# Mutating an antibody Fv against a YbgC/FadM thioesterase

The target was a YbgC/FadM family acyl-CoA thioesterase from Bacteroidota: MFVHETKVKVRYAETDQMGIVHHANYALYYEIARTECFEASSGITYESMEADGVMLPLLELQCKYLKPAFYNQVLTVKCLVKELPTVRLNVEYEIYNEEEQLINIGKTTLVFVDKSTRKPCQPPAIFMDGIKQYFTA

The starting Fv, numbered sequentially along each chain, was: VH: QVQLVQSGAEVKKPGASVKVSCKAFGYTFTKYYIHWVRQAPGQGLEWVGWINNDTGKTNYAQKFQGRVTMTRDTSISTAYMELSRLRSDDTAVYYCARSELGSYTLDIWGQGTMVTVSS VL: DIQMTQSPSSVSASVGDRVTIACRASESIYEYLNWYQQRPGKAPQLLIYAASSLQSGVPSRFSGSGSGTDFTLTINSLQPEDFATYYCQQGFDNRLTFGGGTKLEIK

The two are predicted to dock like this:
């Protein structure tokens, strides 16, 4: 499987009056980690895929809130791709606090879509060529 | 080959300290924790603590807090566990085991180090 | 800390039997459960991680299932080399805990 880690510092705008991260902002932390995951595995971005005629919309998001995070903490967001993508890309996330405790579990399902036909399609070859090496066992 | 090799058996008197070493081979030492797990004769497995080999941060089981110190030397890919103020009930085999950072699955174990505490 | 309770503490079975071992967590650990085999006089070895994933090199007669608080390890068609003690361990919390172990005796 492919695994990538991203550090995210919690900003004031992401927290409520008690300095606790608002639940909606965890999806943004997933997106930051997922974007870095694509670049690290395959050297691609959403922009480069879209320029090549492939979109990657989100189909489903799941988020489990285990422990709070606070303003100014540095979170570790672990992005996991446990299976080779097909038309769908399944990405899992684990977020750890500075005590290295698991505080959040996330899952996203994305779908590769041909921009011109607006129908599901196979992943770009460059994406698959980059990530498949982590699944050869 | 990926492996963990531990120092040899120790015999100690009550009140002494012991320091056990665990040398890593065949992988990037700083991408892993080293955990220490002990097993008293005829008993189950008991987690003692972990060290983050990258940062040196430690986390100990409450039972051992104040008596255990875990360290590592990244230049020789070696982790250490020191247990002080030994008692007879500290007699056990002490294992080191690794897990990836951000994971608590112990995929590779050392051979174990017998520590005997007798008066 | 999260308490892990294994049952039974020991089991006797014959070669070819199916054996199941239960593990219960005191609170939800989701899928963050591992199983280890320890043969007499040897270090433990990882069998199953993430509740149901087989570690590389582990025979397919071993399987794990469960999520949340209740988990099982199943050994299909028991072999003589499966004589060992089996431990569950939660990897959910940053302070690991093990079950008490299950000793499997083969007749």
């Amino acid at each position: 499987m492919f695994v990538h880690e991203t550090k995210v510092k919690v900003r004031y705008a992401e927290t409520d009056q008690m300095g606790i991260v608002h639940h909606a902002n965890y999806a943004l932390y997933y997106e930051i980690a997922r974007t870095e995951c694509f670049e690290a595995s395959s050297g691609i971005t959403y922009e480069s895929m879209e320029a090549d005629g492939v979109m990657l919309p989100l189909l489903e998001l799941q988020c489990k809130y285990l422990k709070p995070a606070f303003y100014n903490q540095v979170l570790t967001v672990k992005c996991l791709v446990k299976e080779l993508p097909t038309v769908r890309l399944n990405v899992e996330y684990e977020i750890y606090n500075e005590e290295e405790q698991l505080i959040n579990i996330g899952k996203t399902t994305l779908v590769f879509v041909d921009k011109s036909t607006r129908k599901p399609c196979q992943p770009p070859a460059i994406f698959m060529d980059g990530i498949k090496q982590y699944f050869t066992a | 080959q990926v492996q963990l090799v531990q120092s040899g058996a120790e015999v100690k008197k009550p009140g002494a300290s012991v320091k056990v070493s665990c040398k890593a081979f065949g992988y990037t030492f700083t991408k892993y924790y080293i955990h220490w797990v002990r097993q008293a004769p005829g008993q189950g497995l008991e987690w003692v603590g972990w060290i983050n080999n990258d940062t040196g941060k430690t986390n100990y089981a409450q039972k051992f807090q104040g008596r255990v110190t875990m360290t590592r030397d990244t230049s020789i890919s070696t982790a250490y566990m020191e247990l002080s103020r030994l008692r007879s009930d500290d007699t056990a085999v002490y294992y080191c085991a690794r897990s990836e950072l951000g994971s608590y699955t112990l995929d590779i174990w050392g051979q174990g180090t017998m520590v005997t505490v007798s008066s | 800390d999260i308490q892990m309770t294994q049952s039974p503490s020991s089991v006797s079975a014959s070669v070819g039997d199916r054996v199941t071992i239960a593990c219960r967590a005191s609170e939800s650990i989701y899928e963050y459960l591992n199983w280890y085999q320890q043969r007499p006089g040897k270090a433990p070895q990882l069998l199953i991680y993430a509740a149901s994933s087989l570690q590389s090199g582990v025979p397919s007669r071993f399987s794990g299932s469960g999520s949340g608080t209740d988990f099982t390890l199943t050994i299909n068609s028991l072999q003589p080399e499966d004589f060992a003690t089996y431990y569950c361990q939660q990897g959910f919390d940053n302070r690991l805990t093990f079950g008490g172990g299950t000793k499997l005796e083969i007749k």

The site combined an acidic target loop, E98 to L102, with strand residues including K64, K78, E94, Y96 and I105, and nearby L66. VH gathered around target E100, while VL covered a hydrophobic patch formed by target L66, L102 and I105. All structures and outcomes here were predicted, with no affinity measurements behind them.

## 1. VH Y104P and VL Y30W

The calculation strongly disfavored VH Y104P with VL Y30W. In the parent sequence, VH Y104 hydrogen-bonded to the target E100 backbone, and VL Y30 lay against target K64, L66 and I105. Proline cannot donate that bond and tryptophan needs more room, but no reliable complex emerged to show which mattered.

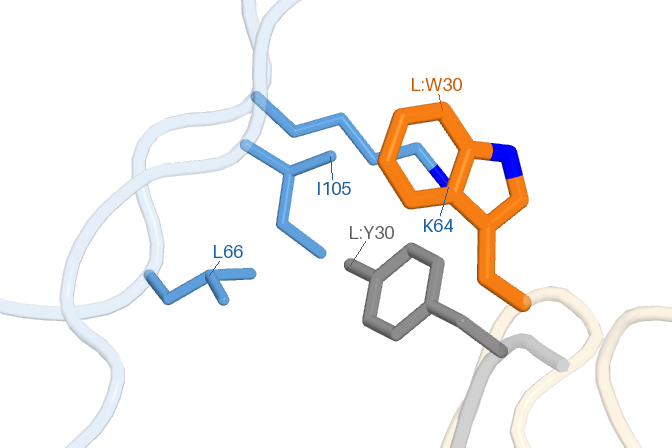
VL Y30W is shown with the old side chain gray, the new one orange, and target K64, L66 and I105 blue. Dashes in these pictures mark polar contacts in a single prediction; some don't hold up in repeat predictions, and the text doesn't count them.

## 2. VH Y33F and VL F92V

Pairing VH Y33F with VL F92V was heavily disfavored. The first mutation removed the hydroxyl that bonded to target E100, and the second shrank a side chain resting on target L66 and L102. Either loss might explain why the Fv could not be placed with confidence.

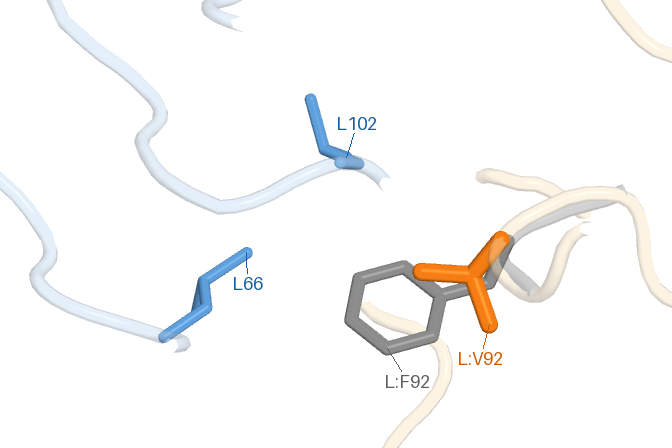
VL F92V is overlaid on the parent pose beside target L66 and L102.

## 3. VH Y33W and VL Y30W

VH Y33W plus VL Y30W was also disfavored by a wide margin. The binding mode was uncertain, though the indoles may have fitted poorly beside target E100 and K64. Both variants carrying VL Y30W fared badly, but neither tested it alone.

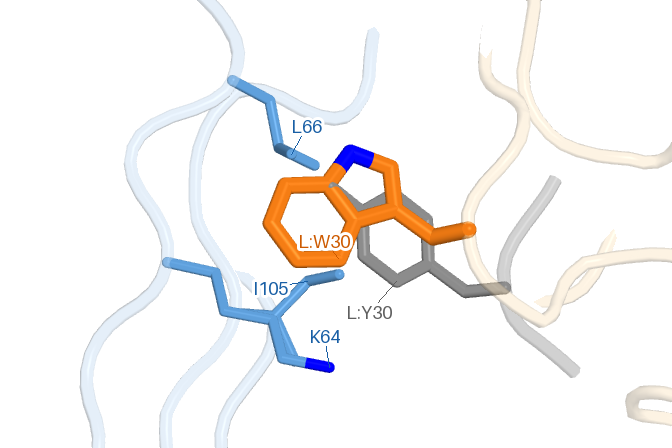
VL Y30W appears with target K64, L66 and I105.

## 4. VH Y33K and VL F92L

The calculation favored VH Y33K with VL F92L, and both entered the parent sequence. Lysine replaced the hydrogen bond to target E100 with a salt bridge, and VH K57 gained another to target E99. VL L92 only grazed target L66 and L102, where phenylalanine had packed. Charge pairing with the acidic loop plausibly helped, although the two contributions were not separated.

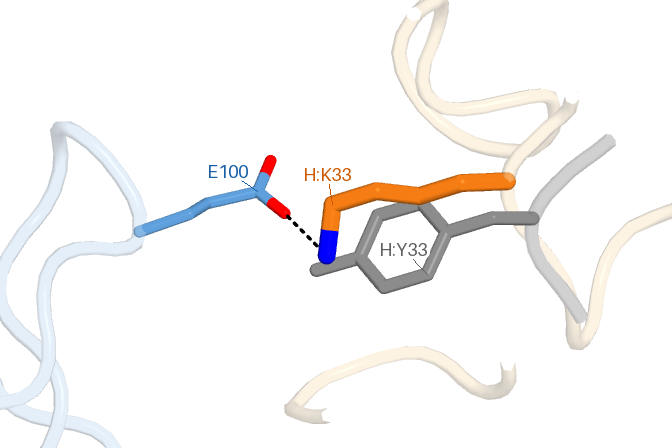
VH Y33K is shown beside target E100.

## 5. VH N52I and VH G102A

Together, VH N52I and G102A were strongly disfavored. Isoleucine could not keep the asparagine's hydrogen bond to target E100. The glycine had bonded through its backbone to target K78 and Y96, which alanine could in principle still do. Without a dependable structure, the cause stayed open.

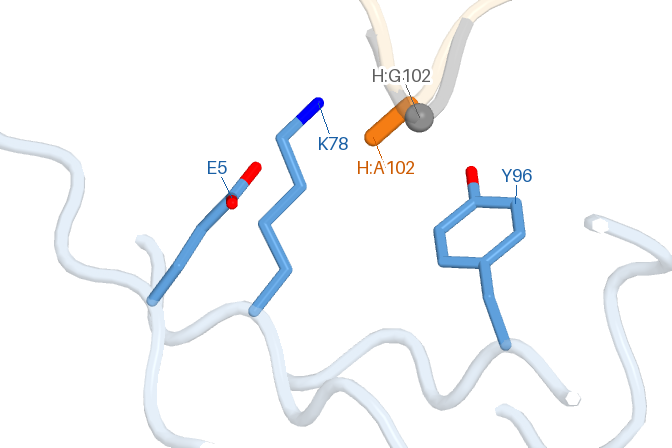
VH G102A is superimposed on the parent pose near target E5, K78 and Y96.

## 6. VL Y32M and VL N94H

VL Y32M with N94H was sharply disfavored and gave no trustworthy pose. The tyrosine had bonded to target E94 while covering L102 and I105, and the asparagine had bonded to the target E99 backbone beside Q101. Methionine offers neither ring nor hydroxyl, and histidine presents its donors differently, so both bonds may have suffered.

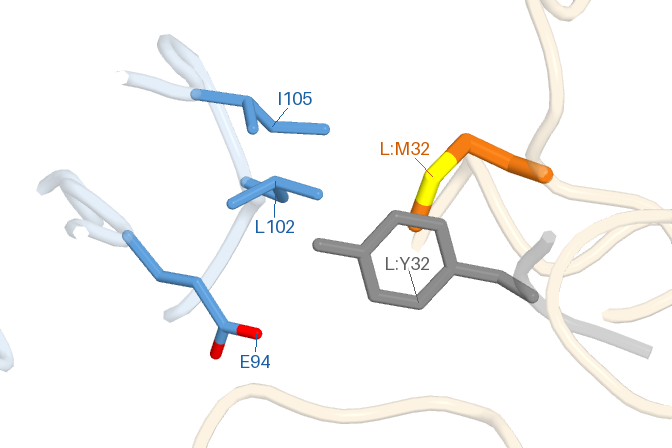
VL Y32M is drawn with target E94, L102 and I105.

## 7. VH G102V and VL L92D

The calculation heavily disfavored VH G102V with VL L92D, leaving the Fv's placement unresolved. Branched valine may have strained the backbone that bonded to target K78 and Y96. Aspartate, meanwhile, would have put a charge beside the nonpolar target L66 and L102.

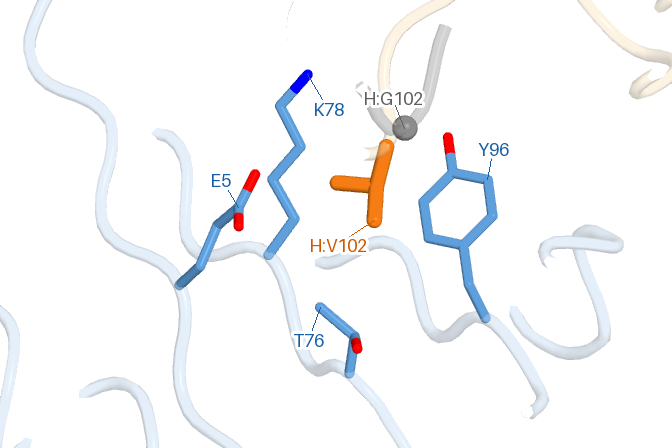
VH G102V appears among target E5, T76, K78 and Y96.

## 8. VH N52T and VH S103T

VH N52T and S103T were strongly disfavored as a pair. The asparagine had bonded to target E100, whereas the serine had only brushed target Y96. Threonine may be too short to replace that asparagine, though there was no convincing complex in which to check.

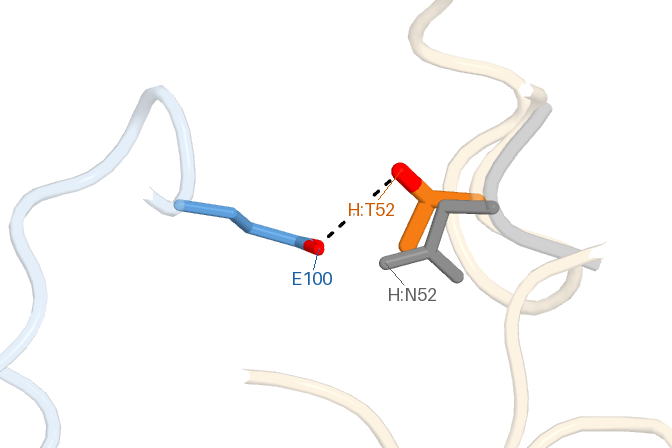
VH N52T is shown next to target E100.

## 9. VH K33Y and VH G102F

VH K33Y with G102F was strongly favored and became the parent sequence, with VL L92 retained. Phenylalanine kept the backbone bonds to target K78 and Y96 and added packing against target E5, T76, Y96 and E100. The restored tyrosine again hydrogen-bonded to target E100, while VH K57 lost its salt bridge to target E99 and gained contact with E100.

The gain came despite losing both salt bridges, which suggests that the new ring usefully covered surface that glycine had left bare, though its effect was not isolated. Bulk alone at VH 102 therefore seems unlikely to explain the alanine and valine variants.

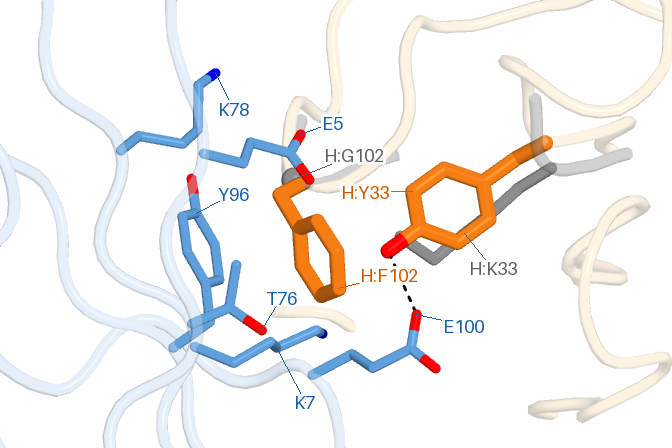
VH G102F and K33Y are shown with target E5, K7, T76, K78, Y96 and E100.

## 10. VH K57L and VH L106M

Combining VH K57L and L106M was disfavored by a large margin and yielded no reliable pose. The lysine had rested against target E99 and E100, while VH L106 had no consistent target contact. Losing a positive charge by the acidic loop could have hurt, as could an indirect change in CDR-H3 shape.

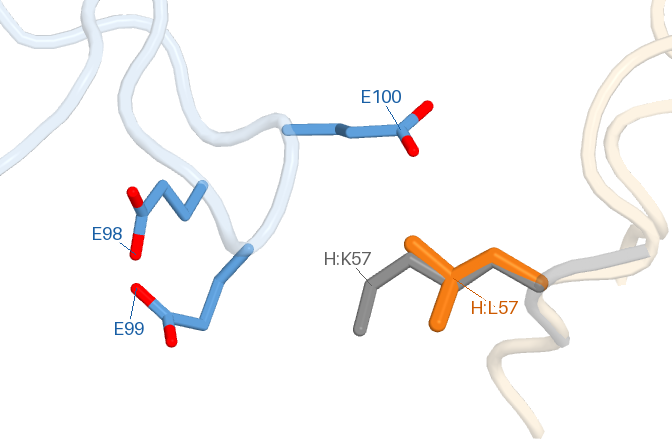
VH K57L is laid onto the parent pose near target E98, E99 and E100.

## 11. VH K57Y and VL Y30V

The calculation disfavored VH K57Y with VL Y30V. The new tyrosine still lay against target E99 and E100, although without a complementary charge. Valine scarcely reached target K64 and I105 and lost L66, so thinner packing probably contributed.

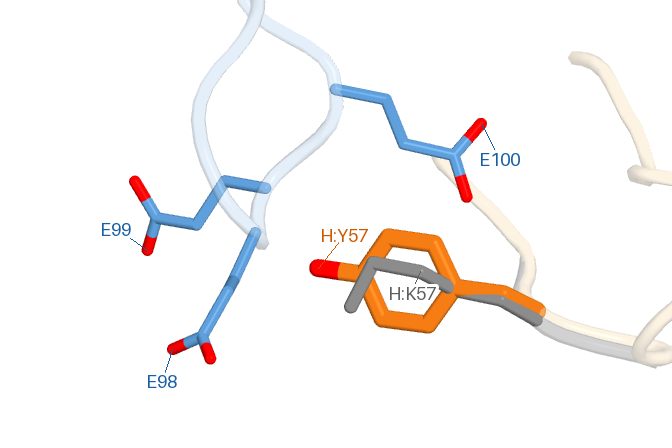
VH K57Y is drawn beside target E98, E99 and E100.

## 12. VH F102Y and VL N94T

VH F102Y plus VL N94T was disfavored. Tyrosine preserved the backbone bonds and most of the packing but lost target E5. Threonine stayed against target Q101 without bonding to the E99 backbone, and VH K57 lost contact with target E100. Any of these losses could have counted.

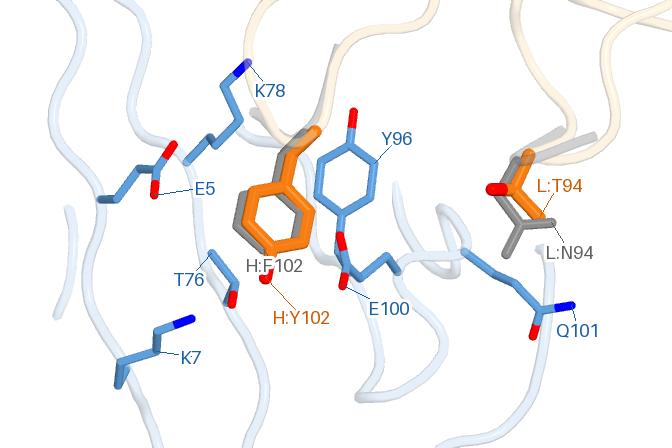
VH F102Y and VL N94T appear with target E5, K7, T76, K78, Y96, E100 and Q101.

## 13. VH Y104D and VL Y30F

The variant carrying VH Y104D and VL Y30F was strongly disfavored. Aspartate lost the bond to the target E100 backbone and made no lasting contact, although VL N94 picked up a bond to that backbone. Phenylalanine still covered target K64, L66 and I105. Repulsion between aspartate and the acidic loop was a likely burden.

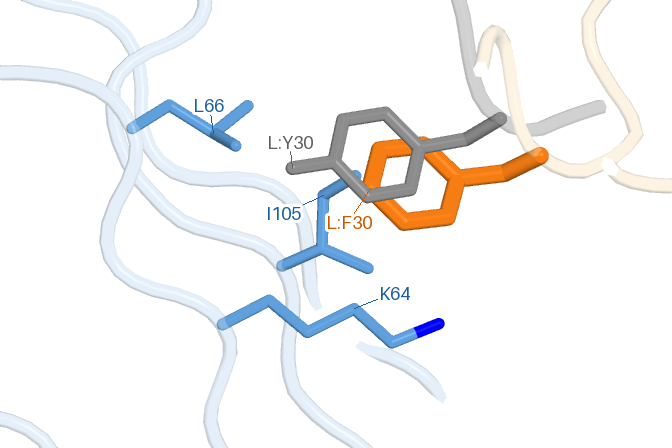
VL Y30F is shown against target K64, L66 and I105.

## 14. VH Y104R and VL Y30F

VH Y104R with VL Y30F was disfavored, though less severely. Arginine kept the bond to the target E100 backbone and VL F30 kept its packing, but VH F102 lost its backbone bond to target K78. This variant differed from the previous one only at VH 104, so arginine was better tolerated than aspartate, presumably as a positively charged donor.

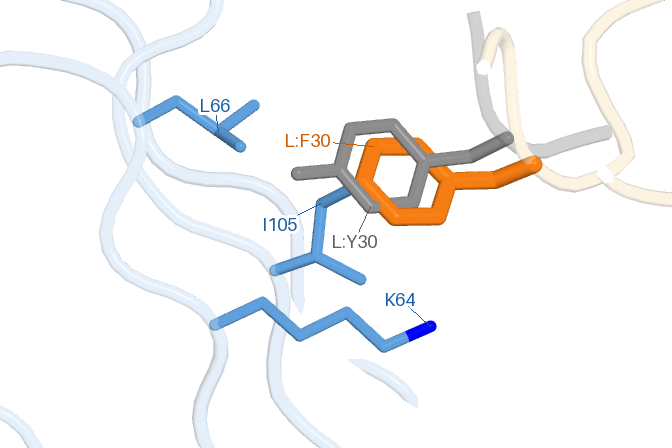
Target K64, L66 and I105 are drawn around VL Y30F.

## 15. VL Y32F and VL N94T

The calculation disfavored VL Y32F with N94T. Phenylalanine maintained packing against target E94, L102 and I105 but lacked the hydroxyl that bonded to E94. Threonine lost the backbone bond and only skimmed target E99, E100 and Q101. The two missing hydrogen bonds offered the simplest explanation.

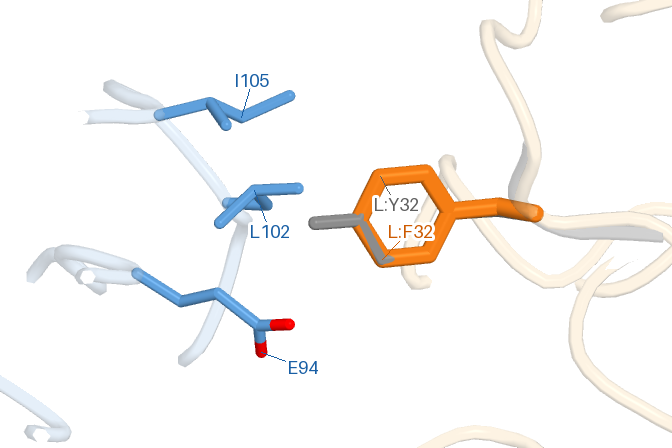
VL Y32F appears beside target E94, L102 and I105.

## The resulting design and what the site prefers

Variant 9 was the best overall, strongly favored over the start and confidently modelled, with VH G102F and VL F92L as its only net mutations: VH: QVQLVQSGAEVKKPGASVKVSCKAFGYTFTKYYIHWVRQAPGQGLEWVGWINNDTGKTNYAQKFQGRVTMTRDTSISTAYMELSRLRSDDTAVYYCARSELFSYTLDIWGQGTMVTVSS VL: DIQMTQSPSSVSASVGDRVTIACRASESIYEYLNWYQQRPGKAPQLLIYAASSLQSGVPSRFSGSGSGTDFTLTINSLQPEDFATYYCQQGLDNRLTFGGGTKLEIK

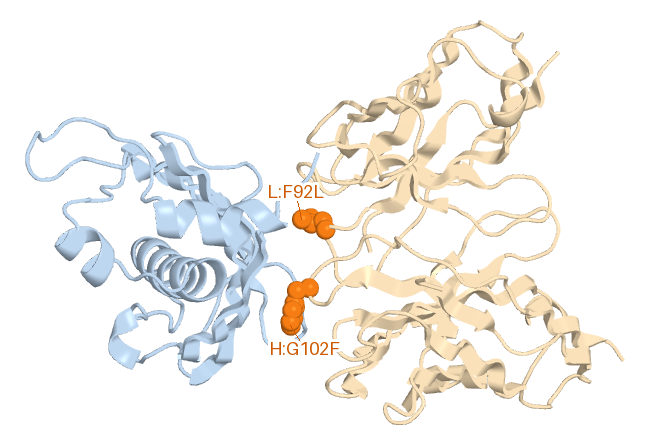
The final complex shows the target in pale blue, the Fv in pale orange, and VH G102F and VL F92L as orange spheres.

The predictions favored surrounding target E100 with hydrogen-bond donors: VH Y33 and N52 for its side chain and VH Y104 for its backbone, with VH W50 and K57 packed alongside. At VH 102 they favored a phenylalanine spanning target E5, T76 and Y96, with its backbone bonds to K78 and Y96 intact. In VL, the preferred arrangement had aromatic Y30 and Y32 over the hydrophobic patch, the Y32 hydroxyl on target E94, and VL N94 bonded to the target E99 backbone. Close packing from VL 92 appeared dispensable.

Because mutations came in pairs, the cautions are largely inferences. The calculation leaned against removing those donors, shrinking the VL Y30 or Y32 side chain, introducing tryptophan at VL 30, and placing acidic side chains beside either the glutamate-rich loop or the hydrophobic patch.